Q: What chemical problem does this site pose for a binder?

A: The target is a lytic transglycosylase domain-containing protein from Rubrobacter. Its site mixes greasy side chains with charged groups and exposed loop backbone, so a binder must cover the former without stranding the latter away from hydrogen-bond partners. None of these binders has been made or assayed, and every structure and outcome is computed.

Q: We begin with these sequences.

Target: MSRKDFLKLGAAGVAGAILFAGAGRALARPRGSSLMEEFRAAARQYNVPVELLMAMGWVNTRWEMPPPHVSEYEPGNLHGTGIYGIMALVQNPSADTLGEASRLTGIPEETLKRDRAANIMGGAALLARARAAKHTPEPTPQARALSAVEGGPAYDAIAGVGGGELYRQQVADALRSGVSATTLAGERLTLPSQAGVL

Starting 77-residue minibinder: MRWPWDDLEFDEEEEEELEENGPPLVRLWDMFYRLARELDPDDPDARWWRRFFRKRGPSIKRDVLRFLREIRRRRRR

Predicted starting complex, target first:
Amino acid sequence: MSRKDFLKLGAAGVAGAILFAGAGRALARPRGSSLMEEFRAAARQYNVPVELLMAMGWVNTRWEMPPPHVSEYEPGNLHGTGIYGIMALVQNPSADTLGEASRLTGIPEETLKRDRAANIMGGAALLARARAAKHTPEPTPQARALSAVEGGPAYDAIAGVGGGELYRQQVADALRSGVSATTLAGERLTLPSQAGVL
Amino acid sequence: MRWPWDDLEFDEEEEEELEENGPPLVRLWDMFYRLARELDPDDPDARWWRRFFRKRGPSIKRDVLRFLREIRRRRRR
Repeated sequence: MSRKDFLKLGAAGVAGAILFAGAGRALARPRGSSLMEEFRAAARQYNVPVELLMAMGWVNTRWEMPPPHVSEYEPGNLHGTGIYGIMALVQNPSADTLGEASRLTGIPEETLKRDRAANIMGGAALLARARAAKHTPEPTPQARALSAVEGGPAYDAIAGVGGGELYRQQVADALRSGVSATTLAGERLTLPSQAGVL
Repeated sequence: MRWPWDDLEFDEEEEEELEENGPPLVRLWDMFYRLARELDPDDPDARWWRRFFRKRGPSIKRDVLRFLREIRRRRRR
């Protein structure tokens, strides 16, 4: 595939394919990309470390994309938290990172809730915005675990996507140790340990 | 079915720490666990969630226990 063909496909294909497939059969879709491809695409689009997105997705959902129906907010009930998808986009009385991700990406909120690739795009957009707001230097390989450790630039950027201190520590731990796992759908992913690259 | 964290109790202060500083995983997976128990056994989603928790439940419990230990350690220092 030439670079020109790739750009045409990337610019027109993803959004168009979703919309076309949904016209008369809302649940019928073209075959999706792999999870690893979705992480890489979002990281490239928003210029954020792919390893950070993978670590967040692991901590959030063990790399699964839960159906949004079970997450819908319900006041006074633990059944609905308003937390959606592999990037844990939030819409409840306390936070609206789902709405913010929608504004940053131009992707409708309902698509961010339901589509794994879109959900990852939303998380990457929030992370990129948080990095820009802090004027955080782009991490080098040597700085990635330091920047994910408490007080570093990547650590601060995670805070911008709504993560608490203990959540950020778990993300840093996943980056340091690495993760290899197979999803329920059989997709094998490896997040290499970042400790050796620091 | 009883899951490994069914016998864990969070007081109100620990729940506030979870919402403010904890991973969304703990609250999200408690919600999914409750839903999976309430679903009709023949529901495809119930089968999916039971498979998920059978596979990932131990690692999720370890994260929950680590979180509780850290909260309790901070209070006693």

Each mutant is compared with the template, the best binder so far. What happens with G22->M + W49->M + I60->A? Loop residue G22 grazes target Y167, while in helix 3, W49 rests on target P66 and I60 brushes target R62.

A: Predicted affinity holds level, so the template stays. Neither methionine finds a lasting partner, and A60 still brushes R62. These contacts seem to contribute little in the starting pose.

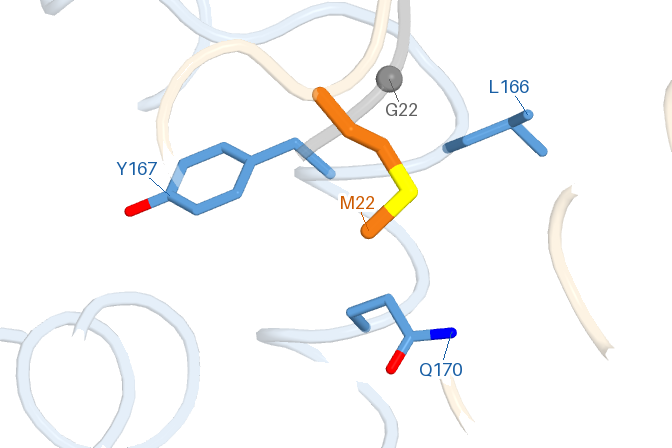
G22->M near target L166, Y167 and Q170, with the old side chain gray, the new one orange and target residues blue. These views use one predicted model apiece and draw its polar contacts as dashes; only those that persist from model to model count as bonds in the text.

Q: And M31->F + K55->L + I60->K? M31, in helix 2, lies against target H79; K55, in helix 3, hydrogen-bonds to the backbone of target T182; I60 skims target R62.

A: Predicted affinity falls sharply, and the mutant is dropped. No reliable pose emerges. Leucine cannot supply lysine's hydrogen bond, and K60 could put positive charge near R62, but the substitutions cannot be separated.

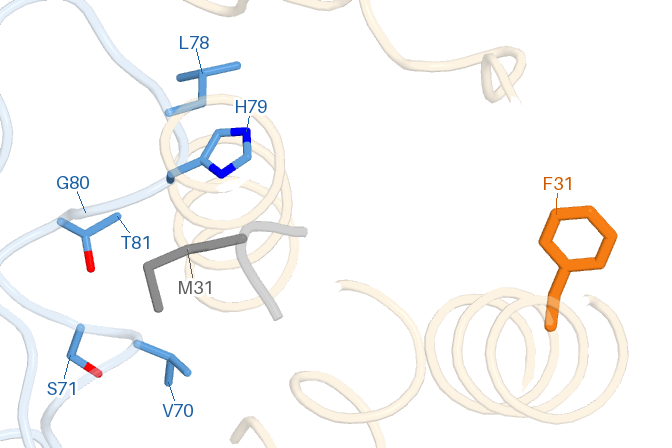
M31->F, laid onto the template's pose, near target V70, S71 and H79.

Q: D63, in helix 3, forms a salt bridge with target R62 and touches target Q170. What does D63->P do?

A: It brings a steep fall in predicted affinity, with no dependable pose, so D63 stays. Proline removes the charge and also lacks the backbone NH a helix needs, so both the salt bridge and the helix probably suffer.

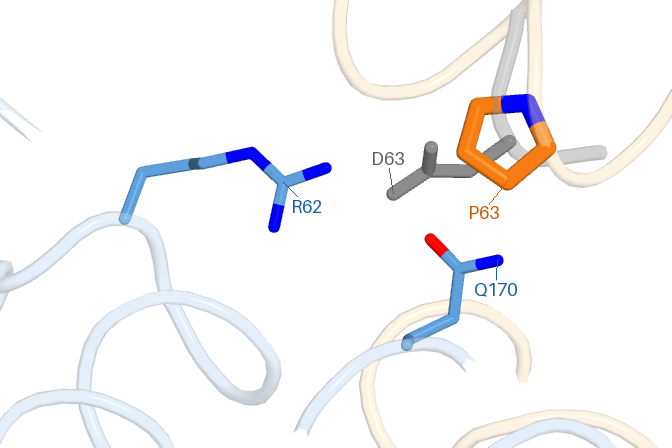
D63->P beside target R62 and Q170.

Q: What about P24->M + R66->K? P24, early in helix 2, sits against target I83, A88 and Y167. R66, in helix 3, pairs with target D173.

A: Predicted affinity is essentially unchanged, and the template stands. M24 keeps I83 and A88 but leaves Y167, while K66 holds no lasting contact. Another nonpolar side chain apparently serves at 24, and the D173 salt bridge looks dispensable.

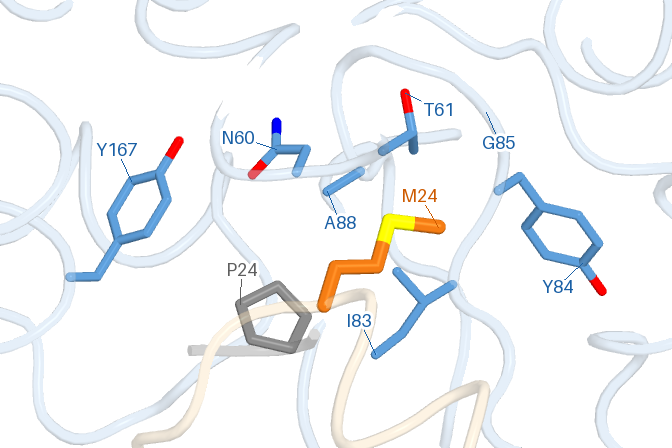
P24->M among target N60, I83, A88 and Y167.

Q: R51, in helix 3, hydrogen-bonds to the backbone of target L184. How does R51->S fare?

A: There is no real change in predicted affinity, and R51 remains. Serine only grazes L184, while binder L25 picks up target R62. The lost bond may be worth little because water can replace it.

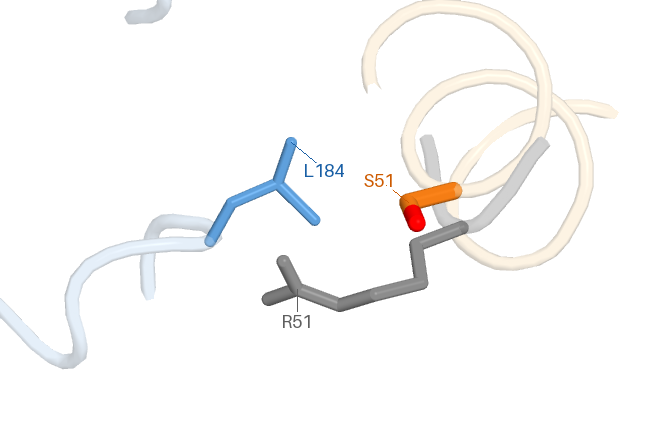
R51->S beside target L184.

Q: Take F32->T + F52->I + K55->N. F32, in helix 2, touches target V70; F52, in helix 3, covers target R62, E64 and L184; K55 bonds to target T182.

A: Predicted affinity falls, so none is kept. T32 still meets V70, but I52 loses R62, and N55 rests on L184 without the T182 bond. Binder W48 and R56 also lose target L184 and W58, respectively, despite some gains elsewhere. Shorter side chains may reach this surface less well, though no one substitution can be blamed.

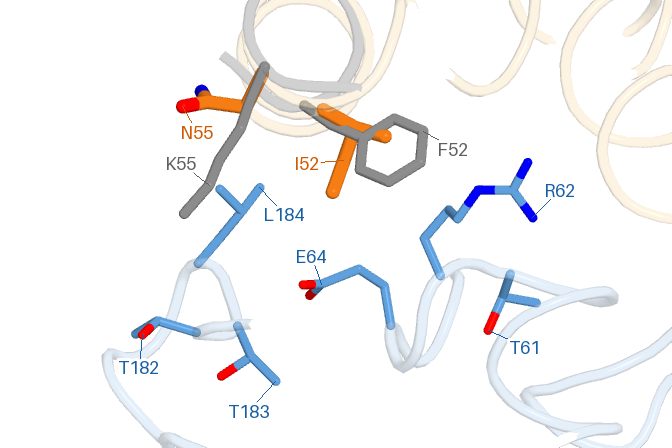
F52->I and K55->N near target R62, E64, T182 and L184.

Q: What if R51, with its bond to the backbone of target L184, changes through R51->W?

A: Here predicted affinity falls, and the template is retained. Tryptophan lies against L184 without the hydrogen bond. Since serine gives up that bond harmlessly, the ring's bulk or greasiness is the likelier cause.

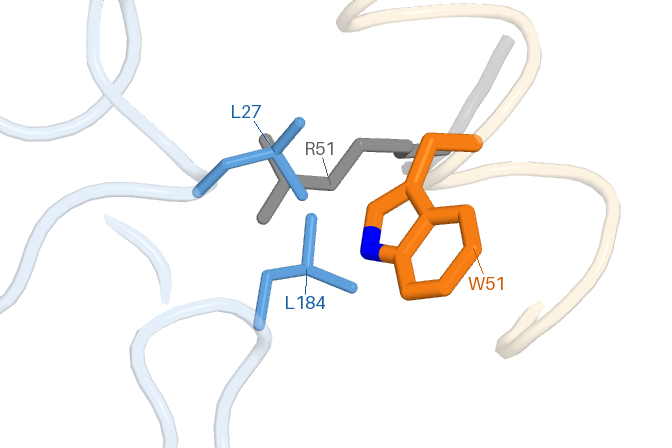
R51->W near target L27 and L184, with the old binder laid onto the new pose.

Q: How about N21->E + R27->Q + R56->H? N21, in helix 1, grazes target G164, L166 and Y167. R27, in helix 2, brushes target L78. R56, in helix 3, lies on target W58 and R62 and bonds to the T182 backbone.

A: Predicted affinity rises, and this mutant becomes the template. In a shifted pose, E21 bonds backbone to backbone with target G164 and also hydrogen-bonds to the backbone of target E165 and L166. Q27 meets target I83, while H56 keeps R62 and bonds to target E64. Glutamate suits exposed backbone NH groups, and histidine may ease repulsion with R62, but the gain belongs to the set.

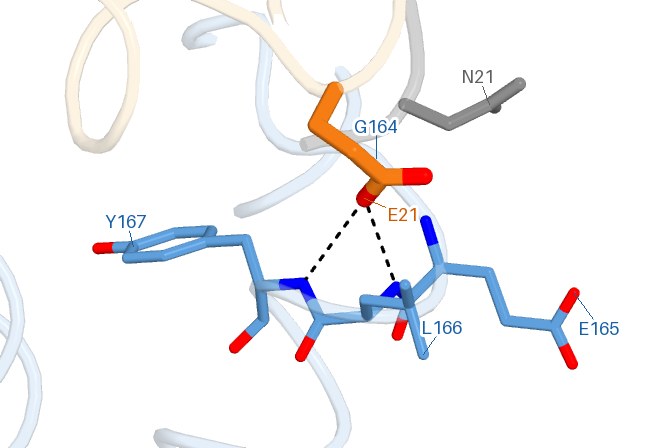
N21->E beside target G164, E165, L166 and Y167.

Q: And L35->Q + E70->F? L35, in helix 2, has no regular partner on the target, and E70, in helix 3, leans on target L166.

A: A large rise in predicted affinity makes this the new template. The pose moves again. Q35 lies against target H79 and hydrogen-bonds to its backbone, while F70 covers target E165 and L166. Plausibly, an amide satisfies a loop that leucine cannot, and the ring suits L166 while removing a negative charge near E165. Their separate shares are unknown.

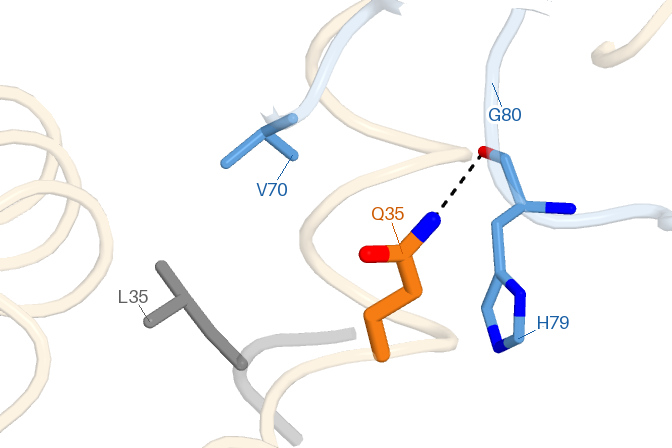
L35->Q near target V70, H79 and G80, with the old binder laid onto the new pose.

Q: What comes of Q27->R + M31->F? Q27 touches target I83, and M31 now nestles among target V70, S71, G80 and T81.

A: Predicted affinity falls a long way, and both are discarded. R27 merely skims T81. F31 adds target H79, but the pose shifts, and binder P23 and P24 lose contacts with target L166, Q170 and N60. The rigid ring may fit less well than flexible methionine, although the arginine could equally be responsible.

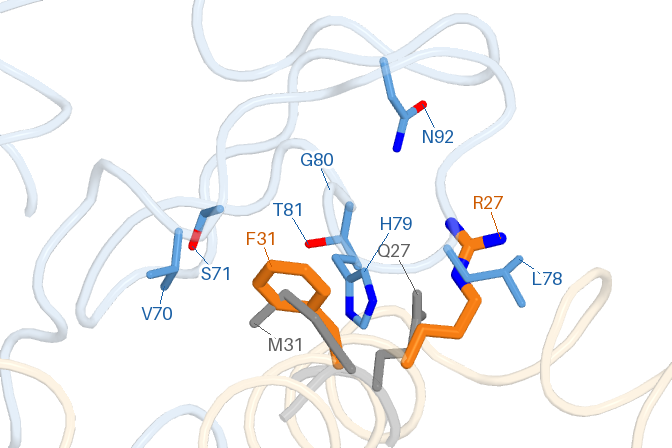
M31->F and Q27->R near target V70, S71, H79 and T81.

Q: W48, in helix 3, spans target E64, M65, P66, P67 and L184. What is the effect of W48->F?

A: Predicted affinity falls heavily, so W48 stays. Phenylalanine loses M65 and the binder shifts, with its P23 and P24 giving up contacts even as its E21 gains some. The broader indole probably seats the whole binder against this proline-rich loop.

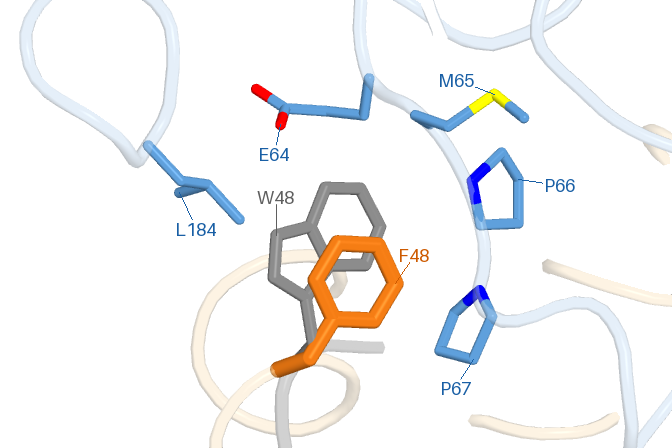
W48->F against target E64, M65, P66, P67 and L184, with the old binder laid onto the new pose.

Q: Consider L25->E + K55->M + I60->V. L25, in helix 2, lies along target R62; K55 bonds to target T182 and touches target L184; I60 grazes R62.

A: The fall in predicted affinity is large, and the template is unchanged. The mutant has no trustworthy pose. Glutamate might seem a natural partner for R62, but partly burying a charge is costly, and methionine cannot replace lysine's bond. Either could be the cause.

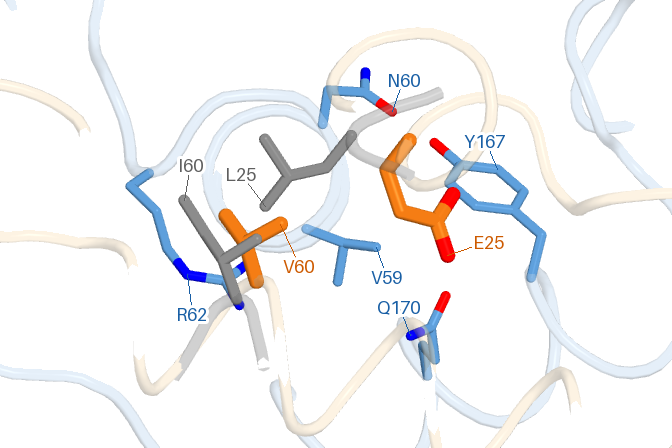
L25->E and I60->V, laid onto the template's pose, near target N60, R62 and Y167.

Q: E20, in helix 1, makes no consistent contact with the target. What does E20->H do?

A: Predicted affinity rises, and H20 joins the template. Histidine has no consistent partner either, and binder S59 loses its backbone bond to target R62. The contacts do not explain this gain.

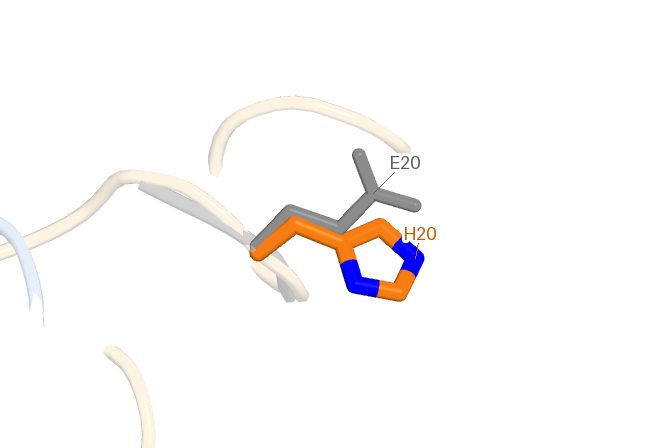
E20->H, with no target residue close enough to be drawn.

Q: R66 now touches target L166 as well as pairing with target D173. What about R66->H?

A: Predicted affinity stays about where it is, and R66 is retained. Histidine keeps L166 and loses the salt bridge. As with the lysine mutant, this suggests that the ion pair adds little.

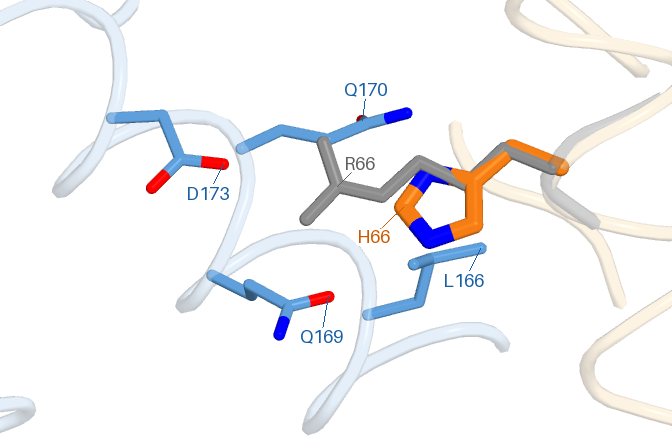
R66->H near target L166, Q169, Q170 and D173.

Q: How does P24->Q + D43->S compare? P24 rests on target A88 and Y167, and loop residue D43 brushes target H69.

A: Predicted affinity falls markedly, so the mutant is set aside. Q24 keeps both partners and adds target N60, while S43 has no stable contact. Nearby, binder P23, L25 and L28 lose target L166, R62 and I83, respectively. Given that methionine is tolerated at 24 in the starting design, polarity may be the trouble, though D43->S could contribute.

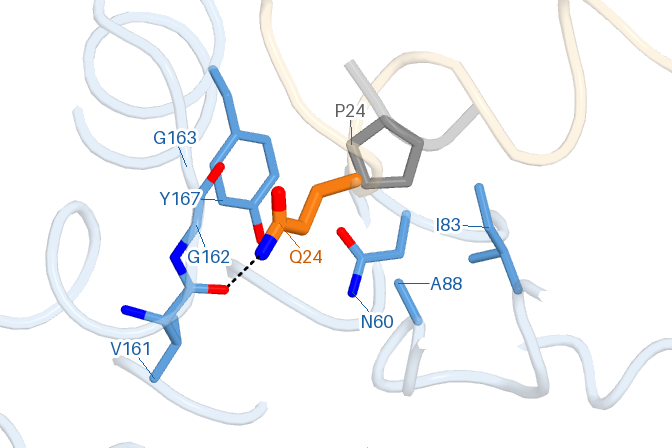
P24->Q among target N60, I83, A88 and Y167.

Q: And P23->F + K55->S + H56->D? Loop residue P23 fits against target G163, L166, Y167 and Q170. K55 holds target T182 and L184, and H56 touches target R62.

A: A severe fall in predicted affinity leaves the template in place. No credible pose is found. Phenylalanine may crowd proline's niche, serine is probably too short for T182, and aspartate would lie near target E64, but these remain guesses.

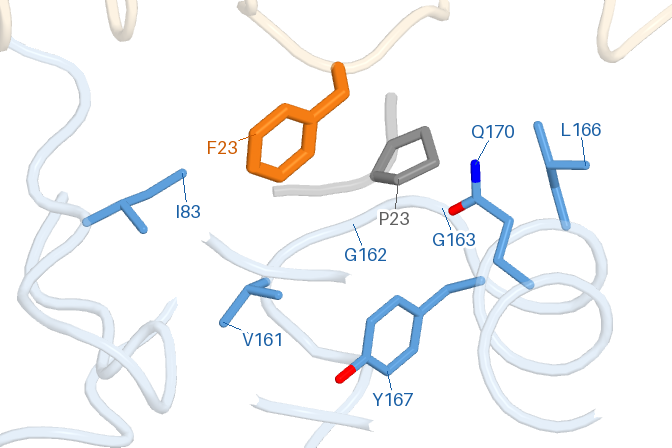
P23->F, laid onto the template's pose, near target G163, L166, Y167 and Q170.

Q: What happens with R51->Q + S59->R? R51 now only skims target L184, while S59, in helix 3, hydrogen-bonds to target R62.

A: Predicted affinity falls substantially, and neither is adopted. Q51 rests on L184, and R59 lies against target W58 without the R62 bond. A bulky positive group near R62 is the likelier problem, since position 51 tolerates serine, but tryptophan shows that 51 is not indifferent.

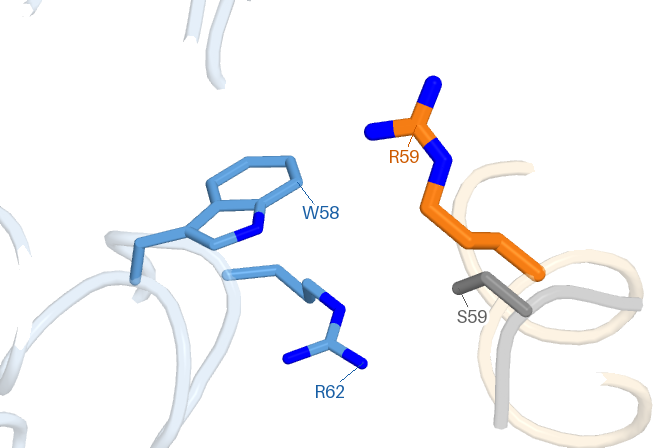
S59->R beside target W58 and R62.

Q: Which design is best overall?

A: The one carrying E20->H + N21->E + R27->Q + L35->Q + R56->H + E70->F. Its predicted affinity is far above the start's, and its interface is modelled with confidence.

Final binder: MRWPWDDLEFDEEEEEELEHEGPPLVQLWDMFYRQARELDPDDPDARWWRRFFRKHGPSIKRDVLRFLRFIRRRRRR

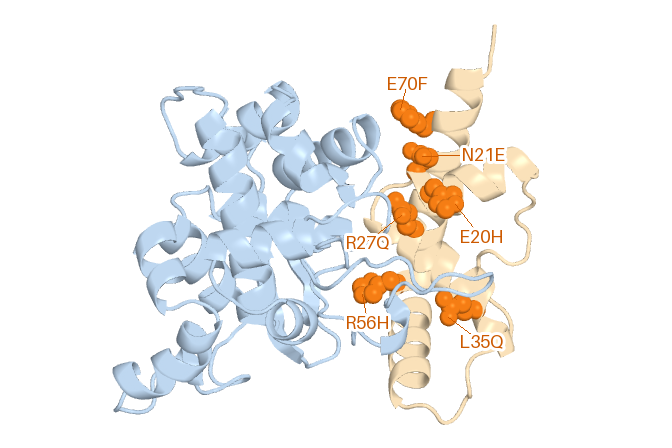
The whole final complex, with the target pale blue, the binder pale orange and side chains that differ from the start as orange spheres.

Q: What does this target want from a binder?

A: The predictions favor tryptophan at binder position 48, across target E64 to P67, and a helix-compatible residue at 63, where aspartate pairs with target R62. Histidine at 20 helps for reasons unknown.

The other preferences rest on combined substitutions. Nonpolar P23, P24 and F70 cover the region around target L166 and Y167, with flexible M31 against target V70. Binder L25, F52, H56 and small, polar S59 surround target R62. Target backbone is met by binder Q35 at H79, K55 at T182 and E21, finally, at G163, while neutral Q27 touches target I83. Every mutant that replaces K55 falls in predicted affinity, though always with other changes.

The binder's R51 hydrogen bond and R66 salt bridge look optional. The predictions argue against a smaller ring at 48, proline at 63 and tryptophan at 51, and less firmly against phenylalanine at 31, polar groups at 24 or 25, and added positive charge beside target R62.